# A nanobody against a BrnT family toxin

The binder covered a patch of β-strands on a BrnT family toxin, together with neighbouring loops and helices. This surface mixed aromatic and aliphatic side chains with charged ones and offered exposed backbone for hydrogen bonding. Every structure and outcome described here was computed, and none was measured.

Target sequence: MVKQHWIDHAIFKWDEAKAESNRRKHGVGFEQAVSAFDDPCALVRYDAAHSQEEDRFHLLGMVGTTLVLLVVFTEQDVIRIISARKATRQEVRYYERHR

Starting nanobody (VHH): QVQLVESGGGLVQAGGSLRLSCAASGRIDRRYTVGWFRQAPGKEREIVGAIILAIGRTYYADSVRGRVTISRDYAQNTVYLQMNSLKPEDTAVYYCAALDNSIFGSVRDPDAYDYWGQGTQVTVSS

The predicted pose of the binder on its target:
């Protein structure tokens, strides 16, 4: 089941079964991951290796004041969240250095 | 390969407005970030603002916040910098640049940008 969320002017979608699996595996909800896209200091990377059929990206962004997430998403007309997890310690240090 | 050409510069009185254009000859798709930078004589090149095309988010430097807007026309493969309430301190050569996002990089760091335009002069008289 595809679920849409509105935030600012962006539309988000995801597969509900993937969202449940992600929550069990990583402890992160896709609703929570949407908030990382509002982080003005978020960093984005293009994943050329997985962008054959649609463009795939990584976002490294903060939720609230303390939690940094790594979010995998695709973008065509809307942002489709593929997975989300807490950033590793090394990723958090990188984020902090570039904010 | 992406080639960038700025246009829209010129002489304007303080308080006036200008819209700069950054036209791309190659396809600027959603993988890129487009940044606007400026350099005044004797100063280092500094960020004005950027747009991360994949998520539509913009960044603006504090010195211009509230006075500039970055937008894009995907059909014309062009990014715009609208500048309002211009001050003599805004006098500089303005550059557009593209960052291909192959690694996580700061939109504010000119060394992270892979492609650069030749620049367009903006002069604000008092």
């Amino acid at each position: 089941m595809v679920k849409q969320h509105w935030i600012d002017h962006a539309i988000f979608k995801w597969d509900e079964a993937k969202a449940e699996s992600n929550r069990r595996k990583h402890g992160v909800g896709f609703e929570q991951a949407v908030s990382a896209f509002d982080d003005p200091c978020a960093l984005v990377r293009y994943d050329a290796a997985h962008s054959q059929e649609e463009d795939r990206f990584h976002l490294l962004g903060m939720v609230g004041t303390t939690l940094v997430l790594l979010v995998v998403f695709t973008e065509q007309d809307v942002i489709r969240i593929i997975s989300a997890r807490k950033a590793t310690r090394q990723e958090v240090r990188y984020y902090e250095r570039h904010r | 390969q992406v080639q960038l050409v700025e246009s829209g510069g010129g002489l304007v009185q303080a308080g006036g407005s200008l819209r700069l254009s950054c036209a791309a000859s190659g396809r600027i798709d959603r993988r890129y970030t487009v940044g606007w930078f400026r350099q005044a004589p004797g100063k280092e090149r500094e960020i004005v603002g950027a747009i991360i095309l994949a998520i539509g988010r913009t960044y603006y430097a504090d010195s211009v916040r509230g006075r500039v807007t970055i937008s894009r026309d995907y059909a014309q493969n062009t990014v715009y910098l609208q500048m309002n309430s211009l001050k003599p301190e805004d006098t500089a050569v303005y550059y557009c640049a593209a960052l291909d996002n192959s690694i996580f990089g700061s939109v504010r760091d000119p060394d992270a940008y892979d492609y650069w335009g030749q620049g367009t002069q903006v002069t604000v008289s008092s």

Residues are numbered sequentially along each chain, not by an antibody scheme. At the start, the binder's CDR1 placed R30 against target E75 and R31 against target Y46 and F57. In CDR2, I52 met target V44, A54 met F57, and I55 lay against F37, F73 and I79. In CDR3, N101 paired with the backbone of target Y46, while F104 sat among residues including L43, L60 and Y94. Every swap was made in the binder, and each variant was built on and compared with the running best.

## 1. R30K, A54V, R57K and L99F

According to the prediction, the variant with R30K, A54V, R57K and L99F bound the target better than the starting design. Where A54 had rested on target F57 alone, V54 also reached F73 and E75, plausibly filling spare room. K30 kept the salt bridge to target E75 and added contact with D55. R57 had only grazed the target, but K57 lay against D38 and hydrogen-bonded to its backbone. Neither leucine nor phenylalanine at binder position 99 made lasting contact. The credit could not be divided, and all four swaps were carried forward.

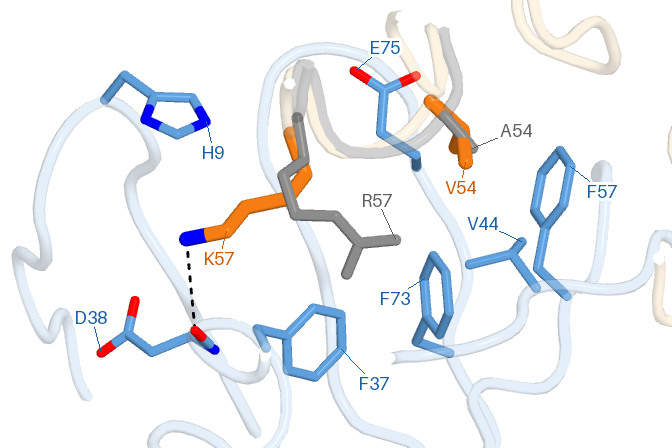
R57K and A54V near target D38, F57, F73 and E75, with old side chains in gray, new ones in orange and target residues in blue. The close-ups each come from a single predicted structure, whose polar contacts are dashed; the text follows the consensus of the predictions, so the two can differ.

## 2. V54L

V54L, in CDR2, was predicted to be strongly unfavorable for binding. Leucine met the same target residues as valine: F57, F73 and E75. The extra carbon thus found no new partner, and the longer, differently branched side chain may have fitted the space poorly. V54 stayed.

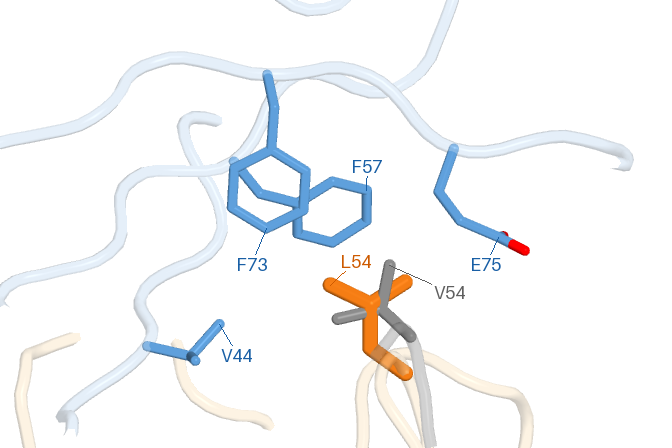
V54L beside target V44, F57, F73 and E75.

## 3. S102N and I103V

The CDR3 swaps S102N and I103V were expected to leave the binder less able to bind the target. Before and after, position 102 only brushed target R45 and Y46, and position 103 only brushed V44 and R45. The contacts did not explain the loss, and neither swap was kept.

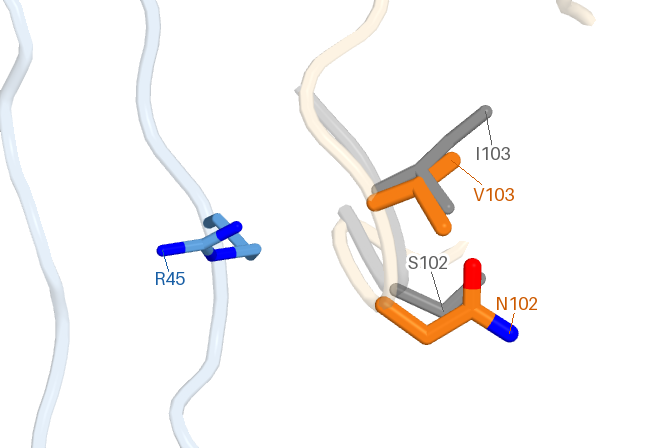
S102N and I103V near target R45.

## 4. G56N and N101D

With G56N and N101D, the binder's modelled hold on the target loosened. N56 did not retain glycine's faint contact with target H9. D101 preserved the backbone hydrogen bond to target Y46, and binder K30 gained contact with F57. Adding a negative charge at the edge of a strand may have been costly, but the two swaps were not separated. The variant was set aside.

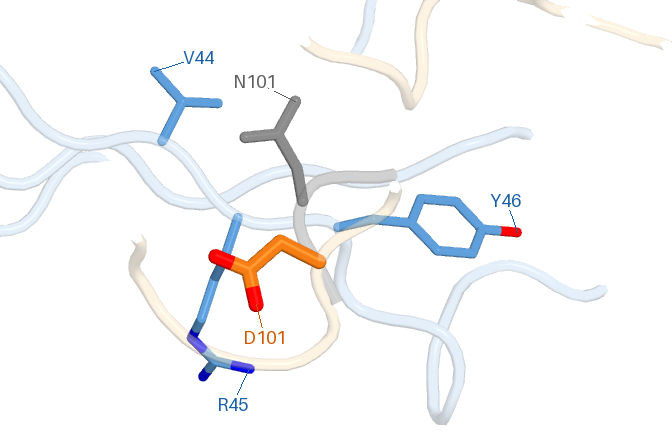
N101D alongside target V44, R45 and Y46.

## 5. V54F

The prediction had the V54F variant binding far worse than the running best. Phenylalanine still met target F57 and F73, but traded E75 for V44. Aromatic neighbours might seem to invite another ring, yet this result and V54L together suggested a space too tight for either larger side chain. Valine was retained.

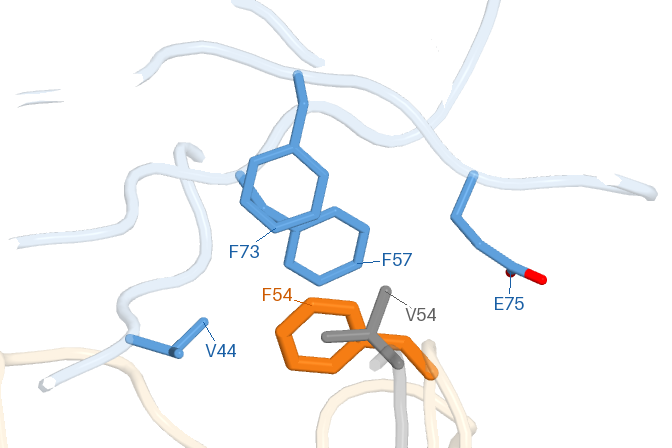
V54F among target V44, F57, F73 and E75.

## 6. N101T

For N101T, the computed effect on binding was unfavorable. Threonine kept the backbone hydrogen bond to target Y46 and added contact with R45, so the contacts gave no clear reason for the decline. A β-branched side chain may have suited this stretch of CDR3 less well than asparagine, which remained in place.

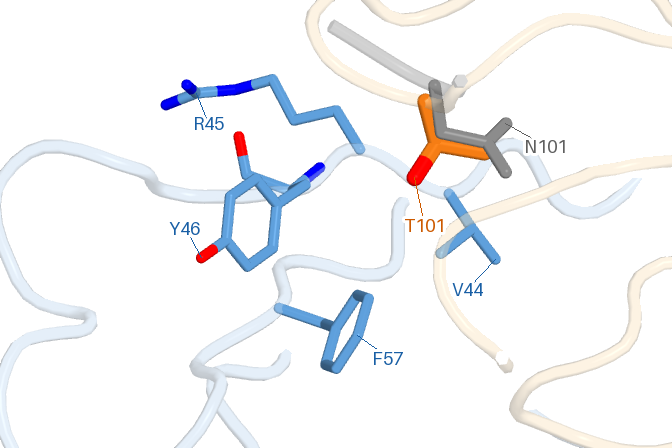
N101T next to target V44, R45, Y46 and F57.

## 7. R31I, I55M, N101Y and S106T

Together, R31I, I55M, N101Y and S106T were predicted to leave the binder much less able to bind. The variant could not be placed reliably on the target, so its contacts were unknown. The swaps had disturbed all three CDRs: R31 had lain on target Y46 and F57, I55 on F37, F73 and I79, N101 beside Y46, and S106 on H98. No single swap could be blamed, and all were dropped.

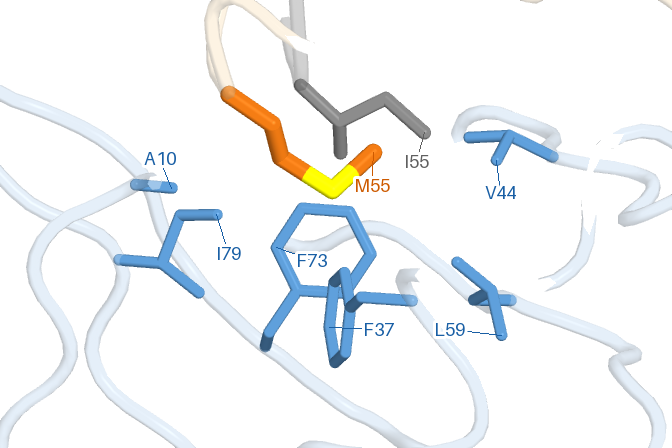
I55M with target F37, F73 and I79.

## 8. G56D, N101D, S102G and P110E

With G56D, N101D, S102G and P110E, the predicted grip on the target weakened. D101 lost the backbone hydrogen bond to target Y46 and merely skimmed that strand. D56 and E110 made no lasting contact, and G102 stayed as marginal as serine. The same aspartate had kept the bond in variant 4, so another change, perhaps the flexible glycine next door, may have let the loop shift. The running best stood.

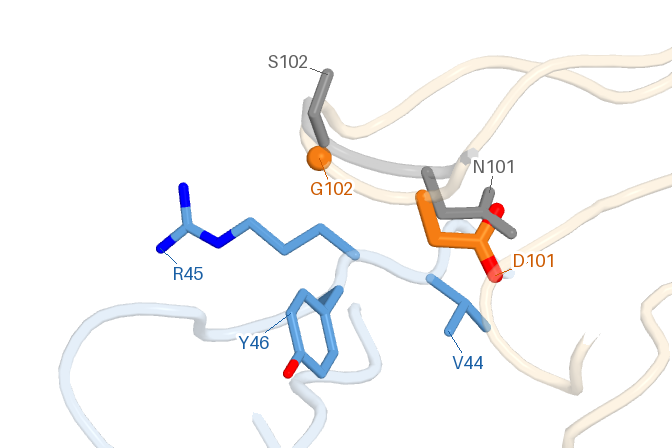
N101D and S102G beside target V44, R45 and Y46.

## 9. I52F, V54A, N101P and R108G

According to the prediction, the variant with I52F, V54A, N101P and R108G bound far worse than the running best. No trustworthy binding arrangement emerged. Proline lacks the backbone NH that strand pairing can use, and glycine removed the arginine that had reached target R99. In CDR2, the residue on target V44 grew while the one on F57, F73 and E75 shrank. Any of these could have contributed, and none was adopted.

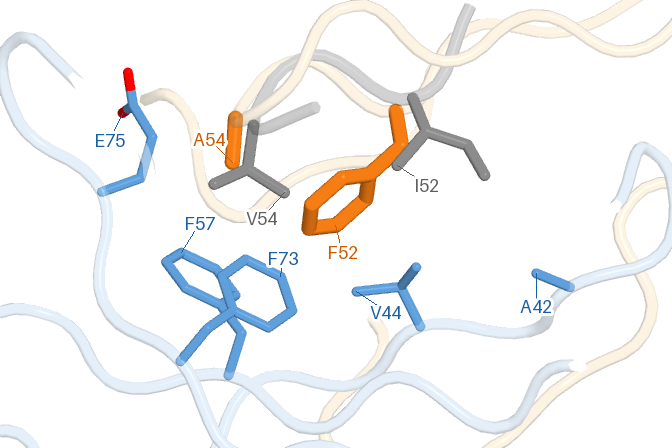
V54A and I52F near target A42, V44, F57, F73 and E75.

## 10. K30H and V54Y

The pairing of K30H and V54Y was computed to be highly unfavorable for binding. Its position on the target was too uncertain to give contacts. Histidine is shorter than lysine and mostly uncharged, making it a poor substitute in the salt bridge to target E75. Tyrosine put a ring where phenylalanine had already fared badly. Both explanations were plausible, and the variant was discarded.

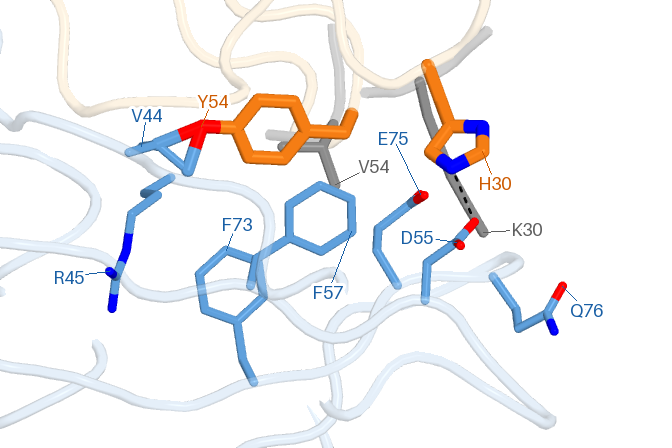
V54Y and K30H near target D55, F57, F73 and E75.

## 11. I103W

I103W was expected to reduce the binder's ability to bind the target. Isoleucine had only grazed target V44 and R45, and tryptophan added just a glancing contact with Y94. Binder I55 gained contact with V44 elsewhere. The large ring apparently found little surface to bury against, though that did not fully account for the decline. I103 stayed.

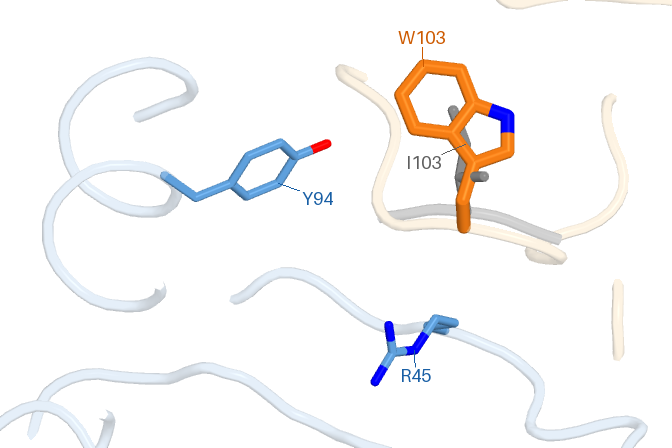
I103W near target R45 and Y94.

## 12. K57E

With K57E, in CDR2, the modelled hold on the target was about the same. Glutamate gave up lysine's hydrogen bond to the backbone of target D38, formed one to H9, and lay against H9, D38, D39 and P40. These gains may have been offset by placing a negative charge close to D38. The running best kept K57.

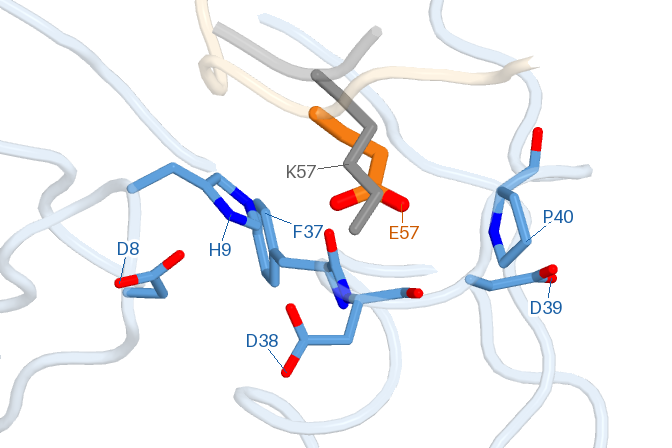
K57E beside target H9, D38, D39 and P40.

## 13. Y32W and G56N

The variant with Y32W and G56N was predicted to bind better than the running best. Neither new side chain touched the target consistently, but binder K30 gained a salt bridge to target D55. An indirect effect on loop shape was one possible reason. G56N had also appeared in the poorer variant 4, and neither swap was tried alone, so the cause remained open. Both were carried forward.

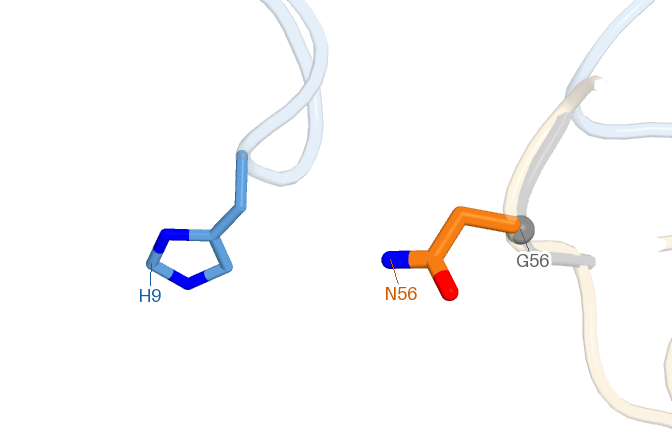
G56N near target H9.

## 14. N101D, S102N, I103V and S106N

The combination of N101D, S102N, I103V and S106N was strongly unfavorable for predicted binding. S106 had rested on target H98 and hydrogen-bonded to its backbone, whereas N106 hardly reached it. Binder R108 also stopped packing against target R99. D101 kept the backbone bond to Y46, and positions 102 and 103 remained peripheral. Weaker contact around H98 may have mattered, but the other three swaps had already featured in poorer variants. None was kept.

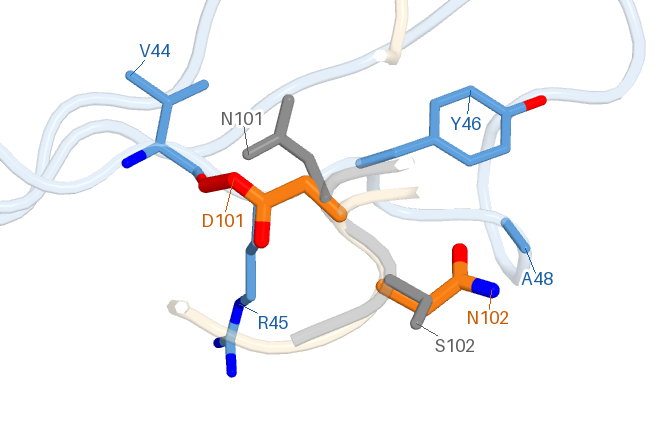
N101D and S102N along target V44, R45, Y46 and A48.

## 15. R108Y

R108Y, in CDR3, was expected to leave the binder better able to bind the target. Arginine had hydrogen-bonded to the backbone of target H98 and R99, while tyrosine bonded to the backbone of P40 instead. CDR2 contacts changed too: I55 and N56 gained hydrogen bonds to target H9, and K57 met H9 while losing its bond to D38. Tyrosine may have helped the binder settle against these target loops. This variant became the running best.

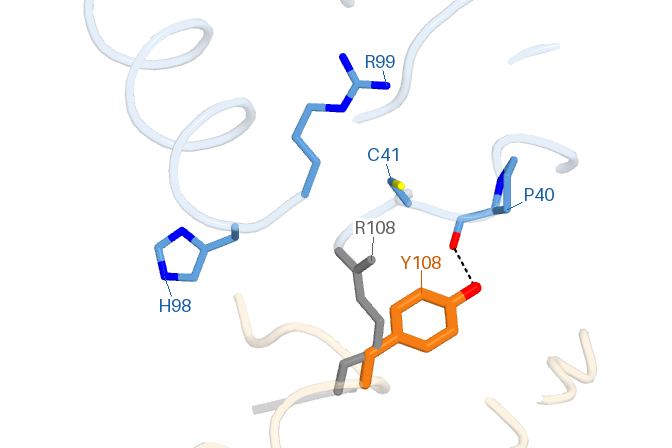
R108Y with target P40, C41, H98 and R99.

## 16. I52F

With I52F, the computed hold on the target loosened sharply. Isoleucine had touched only target V44, and phenylalanine spread onto A42 and L43 as well. However, binder I55 and N56 lost their hydrogen bonds to target H9. The ring probably nudged CDR2 out of position, costing more than the extra contact was worth. I52 was retained.

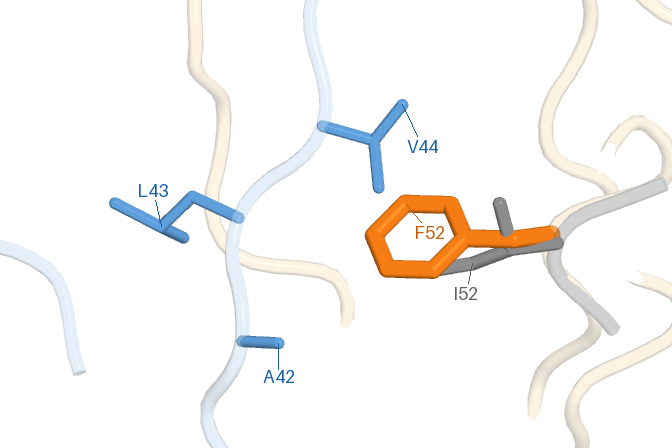
I52F against target A42, L43 and V44.

## 17. V54K and N101I

According to the prediction, the V54K and N101I variant bound far worse than the running best. The modelling gave no dependable placement on the target. Lysine might have seemed a partner for target E75, but it brought length and charge beside F57 and F73. Isoleucine put a β-branched residue next to Y46, as threonine had in variant 6. Their separate effects were unknown, and both were rejected.

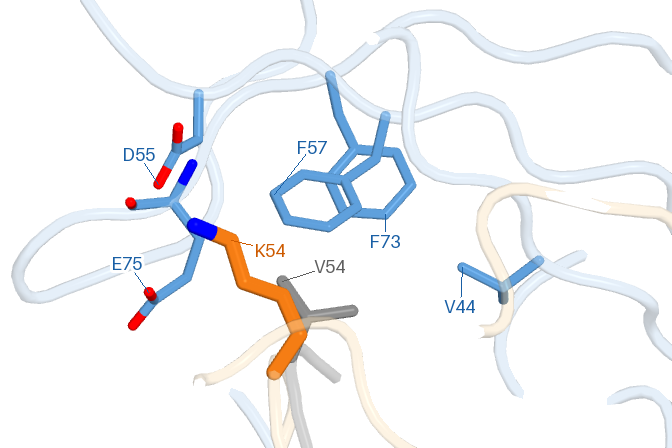
V54K near target F57, F73 and E75, with the variant laid onto the earlier design's pose.

## 18. F104S

F104S was predicted to be very unfavorable for binding. The phenylalanine had nestled among target L43, V44, R45, H58, L60 and Y94. Serine kept the contact and backbone hydrogen bond with Y94 and added a bond to the backbone of V44, but lost the rest of the packing. Binder K57 also gained a salt bridge to target D38. The new polar contacts apparently could not replace a buried ring, and F104 stayed.

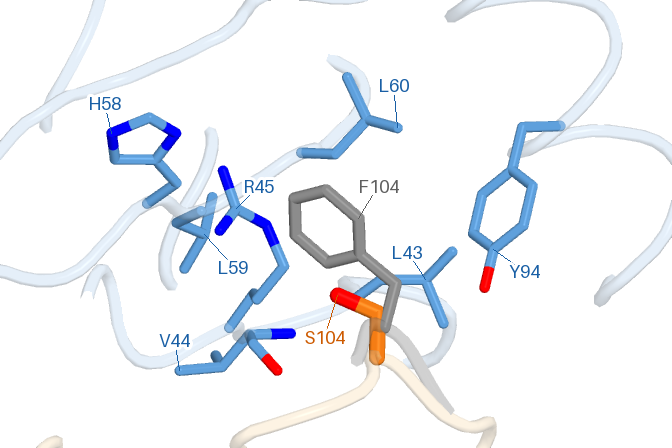
F104S among target L43, V44, R45, H58, L60 and Y94.

## The resulting design

The best design overall was variant 15, carrying R30K, Y32W, A54V, G56N, R57K, L99F and R108Y. It was predicted to bind far better than the starting nanobody, with a confidently modelled interface.

Final sequence: QVQLVESGGGLVQAGGSLRLSCAASGRIDKRWTVGWFRQAPGKEREIVGAIILVINKTYYADSVRGRVTISRDYAQNTVYLQMNSLKPEDTAVYYCAAFDNSIFGSVYDPDAYDYWGQGTQVTVSS

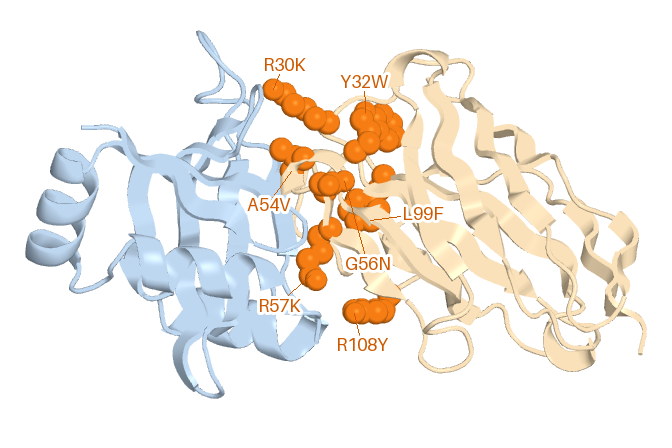
The whole final complex, with the target in pale blue, the binder in pale orange and side chains that differ from the start as orange spheres.

## What the predictions favored

The predictions favored hydrophobic side chains sized to their sites on the target's strands. Binder position 104 needed bulk, supplied by phenylalanine, among target L43, L60 and Y94. Position 54 suited a compact valine against F57, F73 and E75, and position 52 suited isoleucine on V44. I55 on target F37, F73 and I79, and R31 on Y46 and F57, completed the packing, although neither was varied alone.

Around that core, the favored design had lysine at binder position 30, bridging to target D55 and E75. It kept asparagine at 101, paired with the backbone of Y46, and every variant replacing it did worse. Tyrosine at 108, reaching the backbone of P40, was preferred to arginine and came with hydrogen bonds from CDR2 to H9. Position 57 tolerated either charge.

The predictions argued against larger side chains at 52 and 54, a small polar residue at 104, threonine at 101 and tryptophan at 103. They also discouraged judging a swap by its new contacts alone, since several variants touched more of the target yet were expected to bind less well.